Researcher: The target is a phage distal tail protein from Eubacteriales, possibly just one domain of it.

Target sequence: MVIILTINNKLLSTFGISTVLTFNHTTSTYTNSGAYWNEGSLKALRGVKNETYRKLKSKFLFSGKSKIDLKKYISRFIEECKDCKFKDDNFYYDVELTSNSEPEFIGTTKAILSLDFDLLDLYENEKNITKNTNFNIDINSPKPCYANLELIATTNVISYTIKINNTEIIVKNIKGNETIYIGSGKVVANGNSKINDVEIWEFPKLQPGGNKIEVNRSDVNLTIRYYERW

Starting minibinder: DLEELLEFMARRFGRFERRIGRYIKDIMKALGDPKKARKALLRLFQFVQENSDIFRGHKRLYRELDELFNEVMKKLKEAYKKQKKRQ

Co-folded model of the target and the binder:
């Protein structure tokens, strides 16, 4: 099976890569108490768990017209990898570059480069659902994910309450045809701050399995956007 | 406890970005009123989202901040509930 891999929404061929030789990550996340316990007070203050990231190992074959052409391609690709996400047909790979090999030149037209990353997150394409009544969302993946909320009403609404499992959010002063976004640390209405009108103590998460979404009005359309995490 | 957590955040993220340190100090000044502290915390995170290039190439540090943000929010909720019980 041939999988098309992109980096930051760009084809790898943009960087002179003709073949992905390897692109593999570990299947487990370990809590490495020893390594994190040695990094000072953060672990003690947090008090719960220390996550270690999965490792992702990759190897790419570059093809070019000359050794200089290859060196330019490799330089551009390493620079792109310093802040990137990979995407295949199924997953986004949110990664952080930890090391790269020296290029292995094969004649003047080919080179191999190995890159190691930490895999910070692995998630599917965004899913969404829009309702104005109570509903359920089933999460098939094994990790919690944020429920990003979009609200719109056709008339003014003084107060609207959303309960996602046990997390309650109260949104006041919804103006007709105004889009309110609550998620990813933002609380905005049409791009402007809505913090003063929203009572939020926790950005809501969807848990693996069934999630109950309860609302107290039917005149507000609630869209929940989420990414299933693996 | 919450004050220790915020002092840790101020040291770690304030050295990285001075403006974040100032937001954290504003949260600490408002701890007597959990609702005010919550708003100050939300302003910090909005600042971070509007200036996301601060964490370019520092994804681990950003994820740390997100985790600590959630811990602070949880502790503020607990403080608010405790305050409401006494009233």
């Amino acid at each position: 099976m041939v999988i098309i891999l992109t980096i930051n929404n760009k084809l790898l061929s943009t960087f002179g890569i003709s073949t992905v030789l390897t692109f593999n990550h570990t299947t487990s996340t370990y809590t490495n108490s020893g390594a994190y316990w040695n990094e000072g007070s953060l672990k003690a203050l947090r008090g719960v768990k220390n996550e270690t990231y999965r490792k992702l190992k990759s190897k790419f074959l570059f093809s070019g017209k000359s050794k200089i052409d290859l060196k330019k391609y490799i330089s551009r690709f390493i620079e792109e990898c310093k802040d990137c996400k990979f995407k295949d047909d199924n997953f986004y790979y949110d990664v952080e570059l930890t090391s790269n090999s020296e290029p292995e030149f094969i004649g003047t037209t080919k080179a191999i480069l190995s890159l190691d990353f930490d895999l910070l997150d692995l998630y599917e394409n965004e899913k969404n659902i829009t309702k104005n009544t109570n509903f359920n969302i089933d999460i098939n993946s094994p990790k919690p994910c944020y429920a990003n909320l979009e609200l719109i009403a056709t008339t003014n609404v003084i107060s609207y309450t959303i309960k996602i499992n046990n997390t309650e959010i109260i949104v006041k002063n919804i103006k007709g045809n105004e889009t309110i976004y609550i998620g990813s640390g933002k609380v905005v209405a049409n791009g402007n701050s809505k913090i003063n009108d929203v009572e939020i103590w926790e950005f809501p998460k969807l848990q693996p399995g069934g999630n109950k979404i309860e609302v107290n009005r039917s005149d507000v359309n609630l869209t929940i956007r989420y990414y299933e995490r693996w | 406890d919450l004050e220790e957590l915020l002092e840790f955040m101020a040291r770690r993220f304030g050295r990285f970005e001075r403006r974040i340190g100032r937001y954290i100090k504003d949260i600490m000044k408002a701890l007597g009123d959990p609702k005010k502290a919550r708003k100050a915390l939300l302003r910090l995170f909005q600042f971070v989202q509007e200036n996301s290039d601060i964490f370019r190439g520092h994804k681990r540090l950003y994820r740390e901040l997100d985790e600590l943000f959630n811990e602070v929010m949880k502790k503020l909720k607990e403080a608010y509930k405790k305050q409401k019980k006494r009233q």

All structures here are computed, as is every verdict on whether a mutation strengthens, weakens or maintains binding.

What happens with binder mutations Arg11 to Gln, Phe45 to Tyr and Lys77 to Ser?

Modeller: Arg11 has no lasting target contact, while Phe45 rests on target Gly185 and Lys77 on Trp201. The variant underperforms the starting design in silico. Tyr45 adds target Phe203 and Ser77 keeps Trp201, but binder Gln49 loses its hydrogen bond to the target's Ser184 backbone. The individual effects cannot be separated.

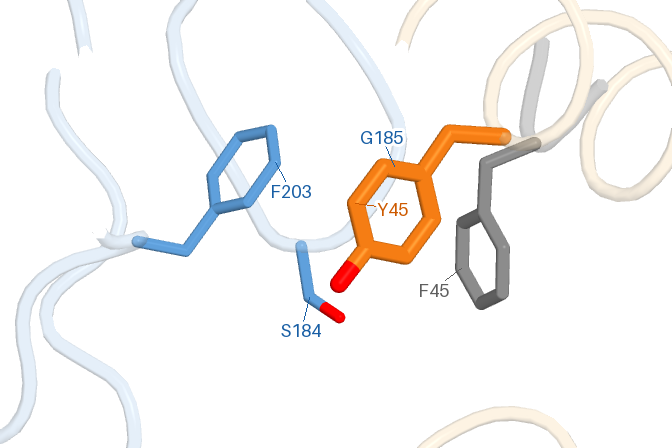
Phe45 to Tyr near target Ser184, Gly185 and Phe203, with the old side chain gray, the new one orange and target residues blue. In every panel, a dashed line is a polar contact in that particular model; the text follows the consensus of the predictions, so the two can differ.

Researcher: And Pro34 to Ser, Phe45 to Leu and Asp66 to Asn?

Modeller: On the target, Pro34 grazes Trp201, Phe45 meets Gly185 and Asp66 hydrogen-bonds to Tyr146. This combination is predicted to impair binding. Leu45 also reaches target Phe203, but Asn66 drops the hydrogen bond and binder Arg60 loses its backbone bond to target Glu96. Several small losses may add up.

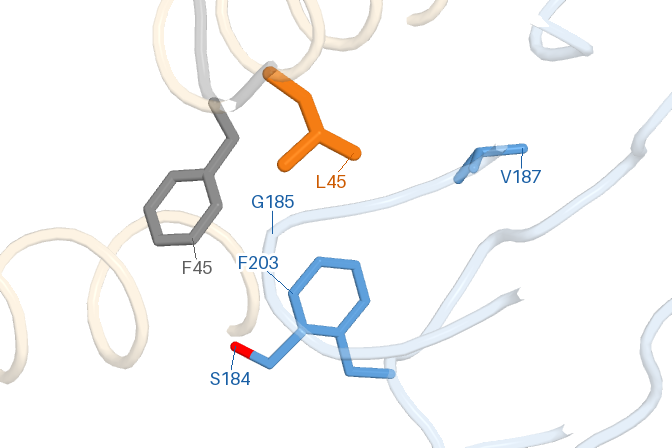
Phe45 to Leu beside target Ser184, Gly185, Val187 and Phe203.

Researcher: What about Glu67 to Arg alone?

Modeller: Glu67, on binder helix 4, forms a salt bridge with target Arg46 but sits near the like-charged Glu51. The variant outperforms the start in silico and becomes the current lead. Arg67 lies against target Glu51, which gains a salt bridge with binder Arg63. Removing the repulsion plausibly helps, despite the loss of the Arg46 bridge and binder Asp66's hydrogen bond.

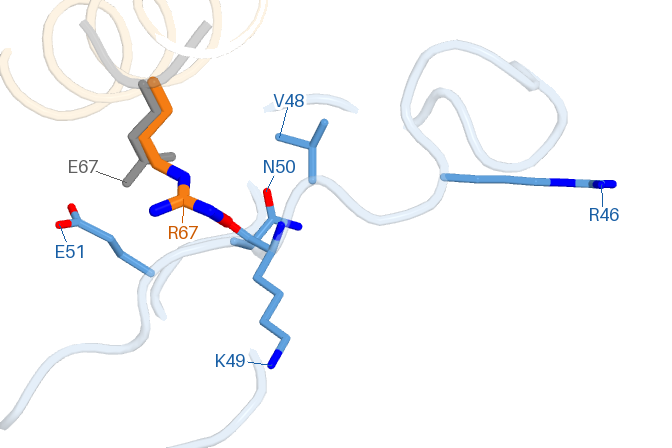
Glu67 to Arg with target Arg46, Val48, Lys49 and Glu51.

Researcher: How does Arg60 to Lys compare with that lead?

Modeller: Arg60, also on helix 4, touches target Tyr36, bridges to Glu96 and Asp118, and bonds to Glu96 through its backbone. Predicted binding is essentially unchanged, so Arg60 stays. Lysine keeps both salt bridges, suggesting that positive charge matters more here than arginine's particular shape.

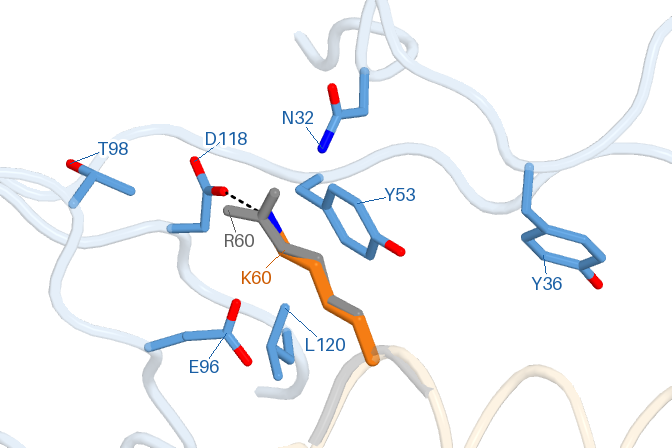
Arg60 to Lys among target Tyr36, Tyr53, Glu96 and Asp118.

Researcher: Take Gln46 to Ser, Asp66 to Ala and Leu68 to Gln.

Modeller: Gln46 brushes the target around Gly185 and Val187, Asp66 skims Tyr146, and Leu68 sits against Trp37. Together they are predicted to impair binding severely. None of the replacements holds a steady contact, and binder Arg63 loses its bridge to target Glu51. Putting polar glutamine beside a tryptophan ring may contribute.

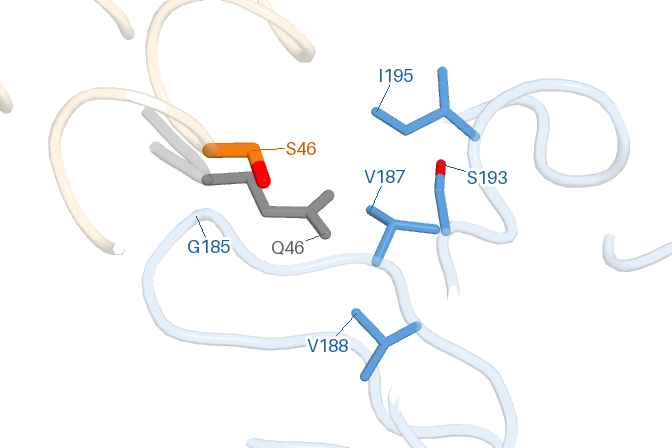
Gln46 to Ser near target Gly185, Val187, Val188, Ser193 and Ile195.

Researcher: What of Arg12 to Val, Lys35 to Phe and Arg63 to Thr?

Modeller: Arg12 hydrogen-bonds to the target's Tyr36 backbone, and Lys35 leans on Trp201. Arg63 bridges to target Glu51 and hydrogen-bonds to Tyr53 and the Leu120 backbone. In silico, the variant underperforms by a wide margin. Phe35 retains Trp201, but Val12 and Thr63 hardly reach the target. Short side chains probably cannot replace the arginines' polar networks, though neither mutation is isolated.

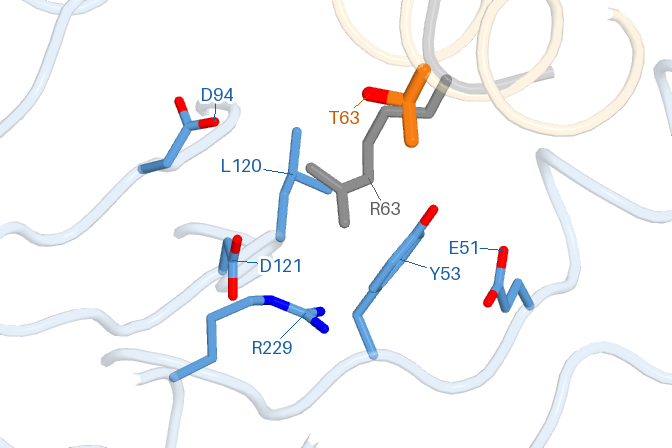
Arg63 to Thr with target Glu51, Tyr53, Leu120 and Arg229.

Researcher: And Leu5 to Gly, Phe8 to Tyr and Arg38 to Lys?

Modeller: On helix 1, Leu5 grazes target Ala44 and Leu45, while Phe8 nestles against Trp37, Leu42 and Leu45. Arg38 lies on target Glu199 and Trp201. The set underperforms in silico. Tyr8 leaves its hydrophobic partners for target Ser41, and Lys38 exchanges Glu199 for a bond to the Ile200 backbone. The added hydroxyl may suit that oily patch poorly, and glycine may loosen the helix.

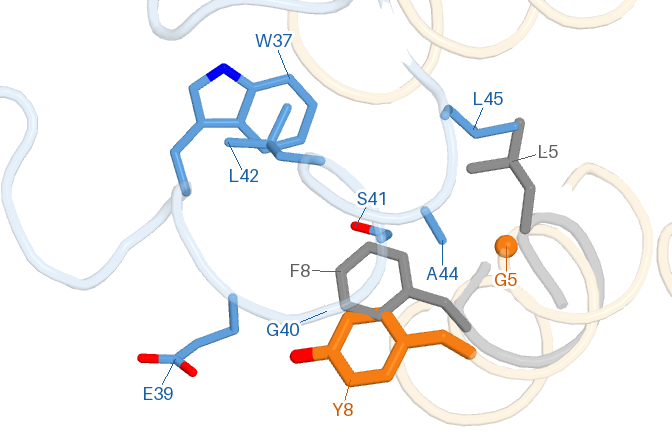
Phe8 to Tyr and Leu5 to Gly near target Trp37, Ser41, Leu42 and Leu45.

Researcher: What does Glu64 to Leu do?

Modeller: Glu64 rests against target Tyr36 and Trp37. The mutation leaves predicted binding about level and is not kept. Leu64 touches only Tyr36, and binder Leu68 moves from target Trp37 to Val48. The acidic group appears dispensable.

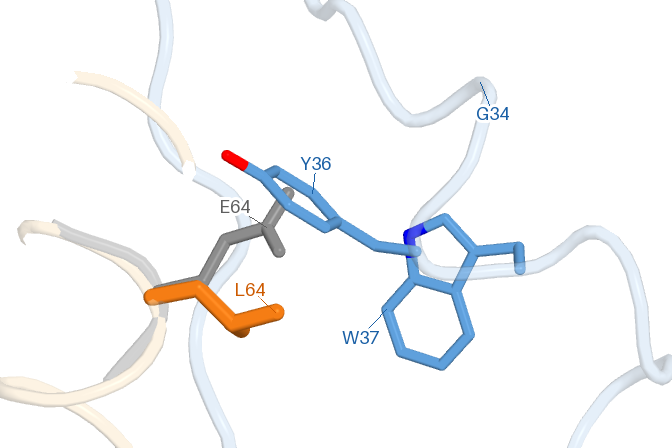
Glu64 to Leu beside target Gly34, Tyr36 and Trp37.

Researcher: And Arg38 to Tyr by itself?

Modeller: Arg38 extends from helix 3 over target Glu199 and Trp201. This mutation is predicted to impair binding sharply. Tyr38 keeps Trp201 and bonds to the target's Ile200 backbone, but binder Lys35 loses Trp201, Lys39 loses Ile195, and Arg56 loses its bridge to Asp83. A rigid ring may displace its neighbours.

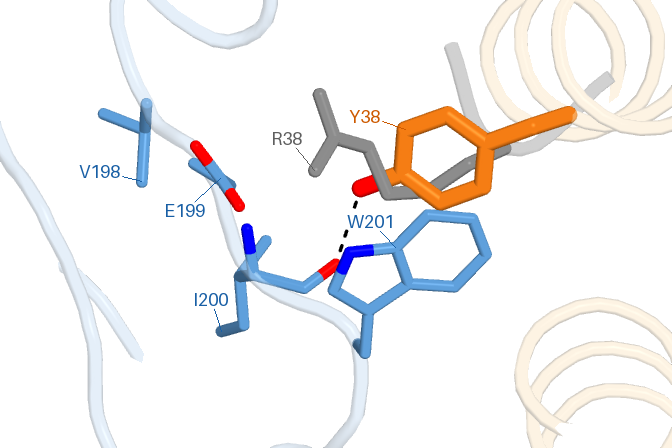
Arg38 to Tyr against target Glu199, Ile200 and Trp201.

Researcher: Consider Phe45 to Ile, Arg60 to Glu and Glu71 to Lys.

Modeller: Phe45 covers target Ser184 and Gly185, Arg60 bridges to Glu96 and Asp118, and Glu71 touches Val48. The variant badly underperforms the current lead in silico. Ile45 keeps only Gly185, Lys71 disengages, and Glu60 loses both bridges, bonding to target Tyr53 instead. An acid facing two acids is a likely cause, consistent with lysine being tolerated there.

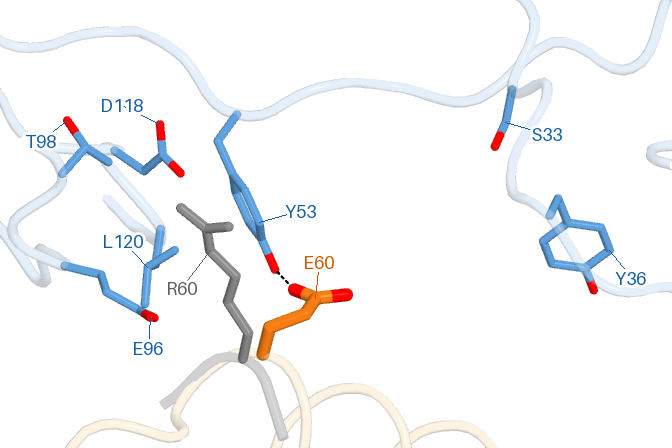
Arg60 to Glu with target Tyr53, Glu96 and Asp118.

Researcher: How about Leu5 to Ile, Phe45 to Trp and Arg67 to Glu?

Modeller: Leu5 lightly touches target Ala44 and Leu45, Phe45 lies on Ser184 and Gly185, and Arg67 meets Glu51. In silico it is roughly a tie, so the lead stands. Ile5 remains peripheral, Trp45 spans target Gly185 and Phe203, and Glu67 has no stable partner. Since this reverses an earlier gain, the other mutations may compensate, but the contacts do not establish that.

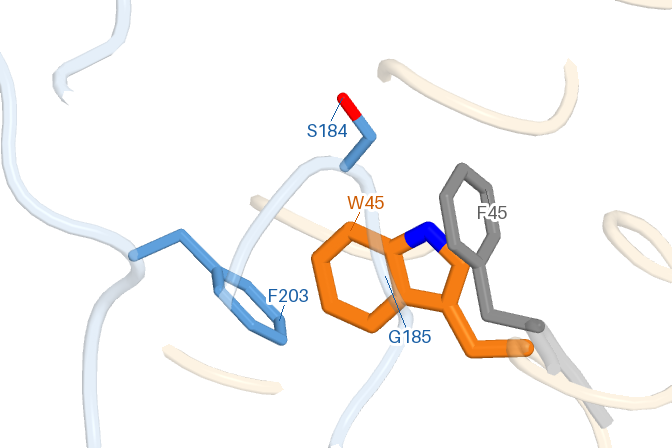
Phe45 to Trp near target Ser184, Gly185 and Phe203.

Researcher: And Ser52 to Arg?

Modeller: Ser52 sits in a binder loop without a steady target partner. Predicted binding holds about even, and serine stays. Arg52 finds no partner either, which probably explains the indifference.

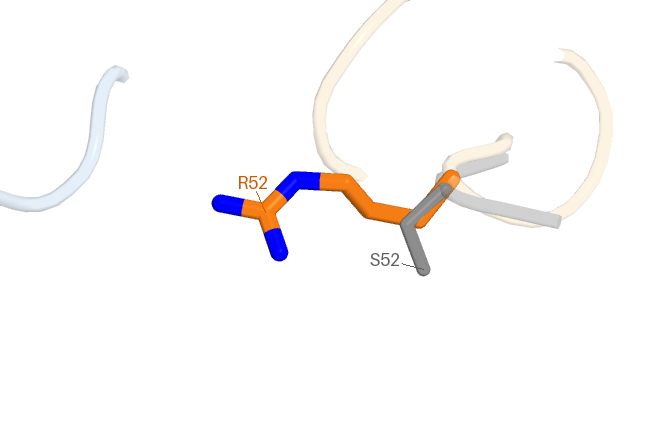
Ser52 to Arg, with no target residue close enough to draw.

Researcher: What happens with Arg38 to Met, Gln49 to Ala and Phe69 to Arg?

Modeller: On the target, Arg38 contacts Glu199 and Trp201, Gln49 contacts Ser184 and Lys186, and Phe69 contacts Phe203. The trio is predicted to improve binding, and all three join Arg67 in the current lead. Met38 keeps Trp201, Ala49 keeps Lys186, and Arg69 has no steady contact. Binder Lys35 now bridges to target Glu199, Pro34 settles on Trp201, and Phe45 reaches Phe203. Flexible methionine may accommodate its neighbours better than tyrosine does, but no single mutation can take the credit.

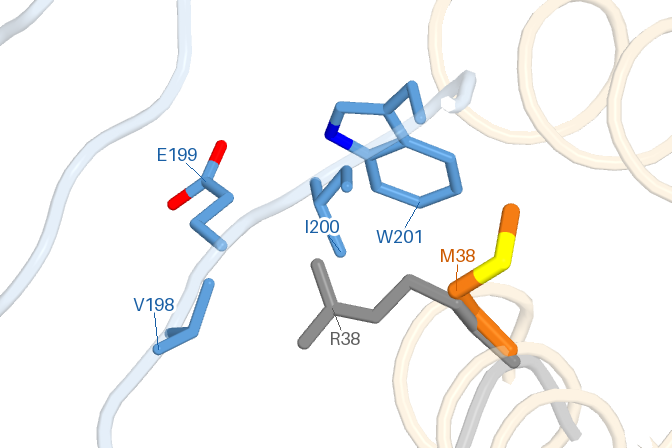
Arg38 to Met beside target Glu199, Ile200 and Trp201.

Researcher: From there, what about Arg12 to Met, Ala49 to Trp and Lys77 to Val?

Modeller: They start against target Tyr36, Lys186 and Trp201, respectively. The variant underperforms in silico. Each replacement keeps its partner, and Met12 adds Trp37, but binder Gln46 loses its backbone hydrogen bond with target Gly185. Bulky Trp49 might nudge helix 3 away, though that is uncertain.

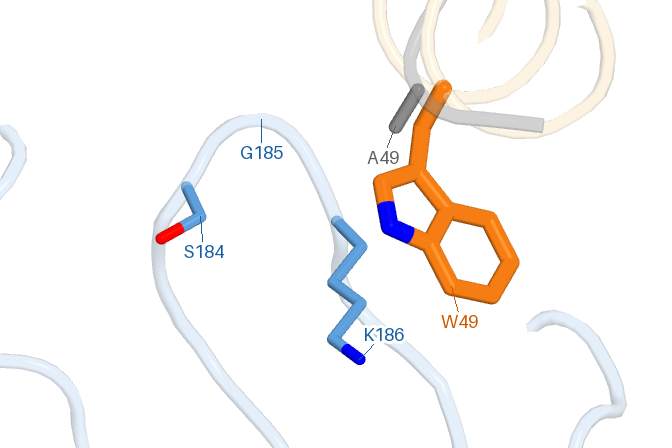
Ala49 to Trp near target Ser184, Gly185 and Lys186.

Researcher: And Arg12 to Ile, Arg43 to Pro and Gln46 to Asn?

Modeller: Arg12 rests on target Tyr36, Arg43 skims Ile195 and Asn196, and Gln46 pairs with Gly185 backbone to backbone. These mutations are predicted to impair binding greatly. Ile12 disengages, Pro43 presses on Ile195, and Asn46 bonds to the target's Val187 backbone instead. Proline may distort helix 3, which would fit binder Pro34 and Phe45 losing target Trp201 and Phe203.

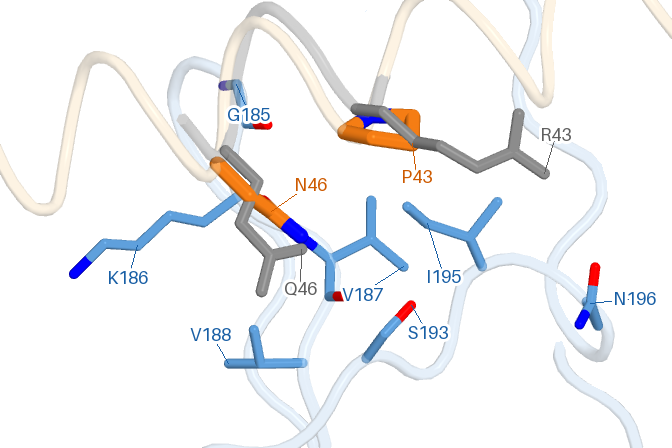
Gln46 to Asn and Arg43 to Pro near target Gly185, Val187, Ile195 and Asn196.

Researcher: What does Asp1 to Glu change?

Modeller: Asp1, at the binder's tip, just reaches target Ala44. The variant matches the lead in silico and is not adopted. Longer Glu1 sits more firmly against Ala44, apparently too peripheral a contact to matter.

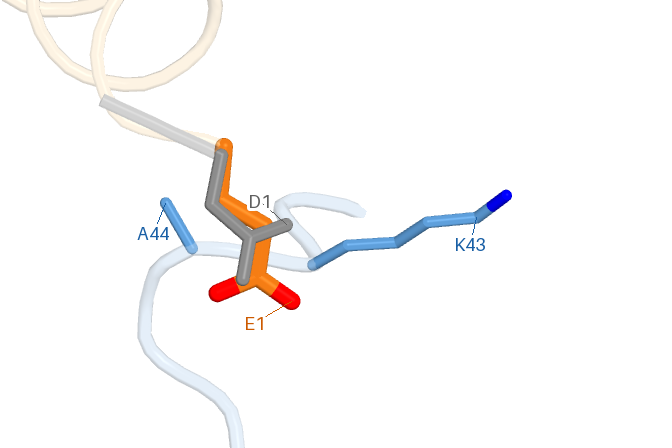
Asp1 to Glu beside target Lys43 and Ala44.

Researcher: And Glu4 to Leu?

Modeller: Glu4, on helix 1, touches target Leu42 and Ala44. Predicted binding hardly moves, so Glu4 remains. Leu4 keeps only Ala44, suggesting that extra hydrophobicity offers little at this edge.

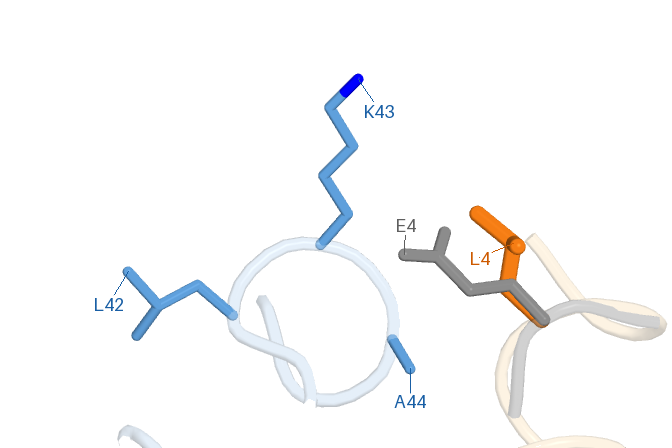
Glu4 to Leu with target Leu42, Lys43 and Ala44.

Researcher: Which design comes out best overall?

Modeller: The one carrying Arg38 to Met, Gln49 to Ala, Glu67 to Arg and Phe69 to Arg. It outperforms the start in silico, with a confidently modelled interface.

Its sequence is: DLEELLEFMARRFGRFERRIGRYIKDIMKALGDPKKAMKALLRLFQFVAENSDIFRGHKRLYRELDRLRNEVMKKLKEAYKKQKKRQ

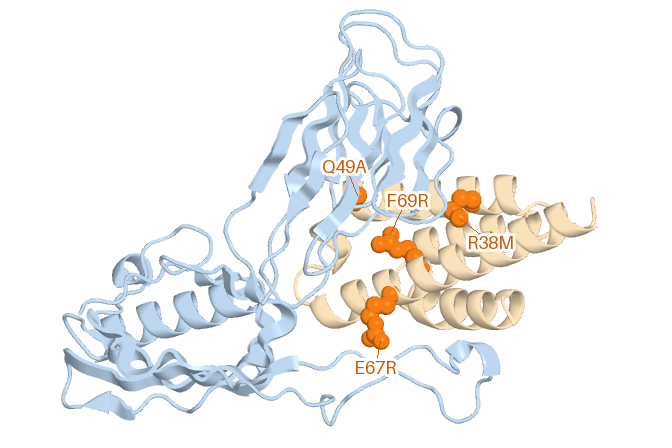
The final complex, with the target pale blue, the binder pale orange and side chains that differ from the start as orange spheres.

Researcher: So what does this target want from a binder?

Modeller: The predictions favor long, positive side chains on helix 4: Lys59 facing target Asp94, arginine or lysine at 60 facing Glu96 and Asp118, and Arg63 and Arg67 near Glu51.

They also favor nonpolar coverage. Binder Pro34, Met38, Met73 and Tyr80 gather around target Trp201, with Lys35 bridging to nearby Glu199. Binder Leu42 and Phe45 cover target Phe203, Phe8 meets target Leu42 and Leu45, and Leu68 meets Trp37. Binder positions 1, 4, 52 and 64 tolerate the replacements tried.

The clearest thing to avoid is tyrosine at binder position 38. Evidence from combined mutations also argues against an acid at 60, a short residue at 63, polar groups at 8 or 68, replacing Arg12, and proline in the middle of helix 3.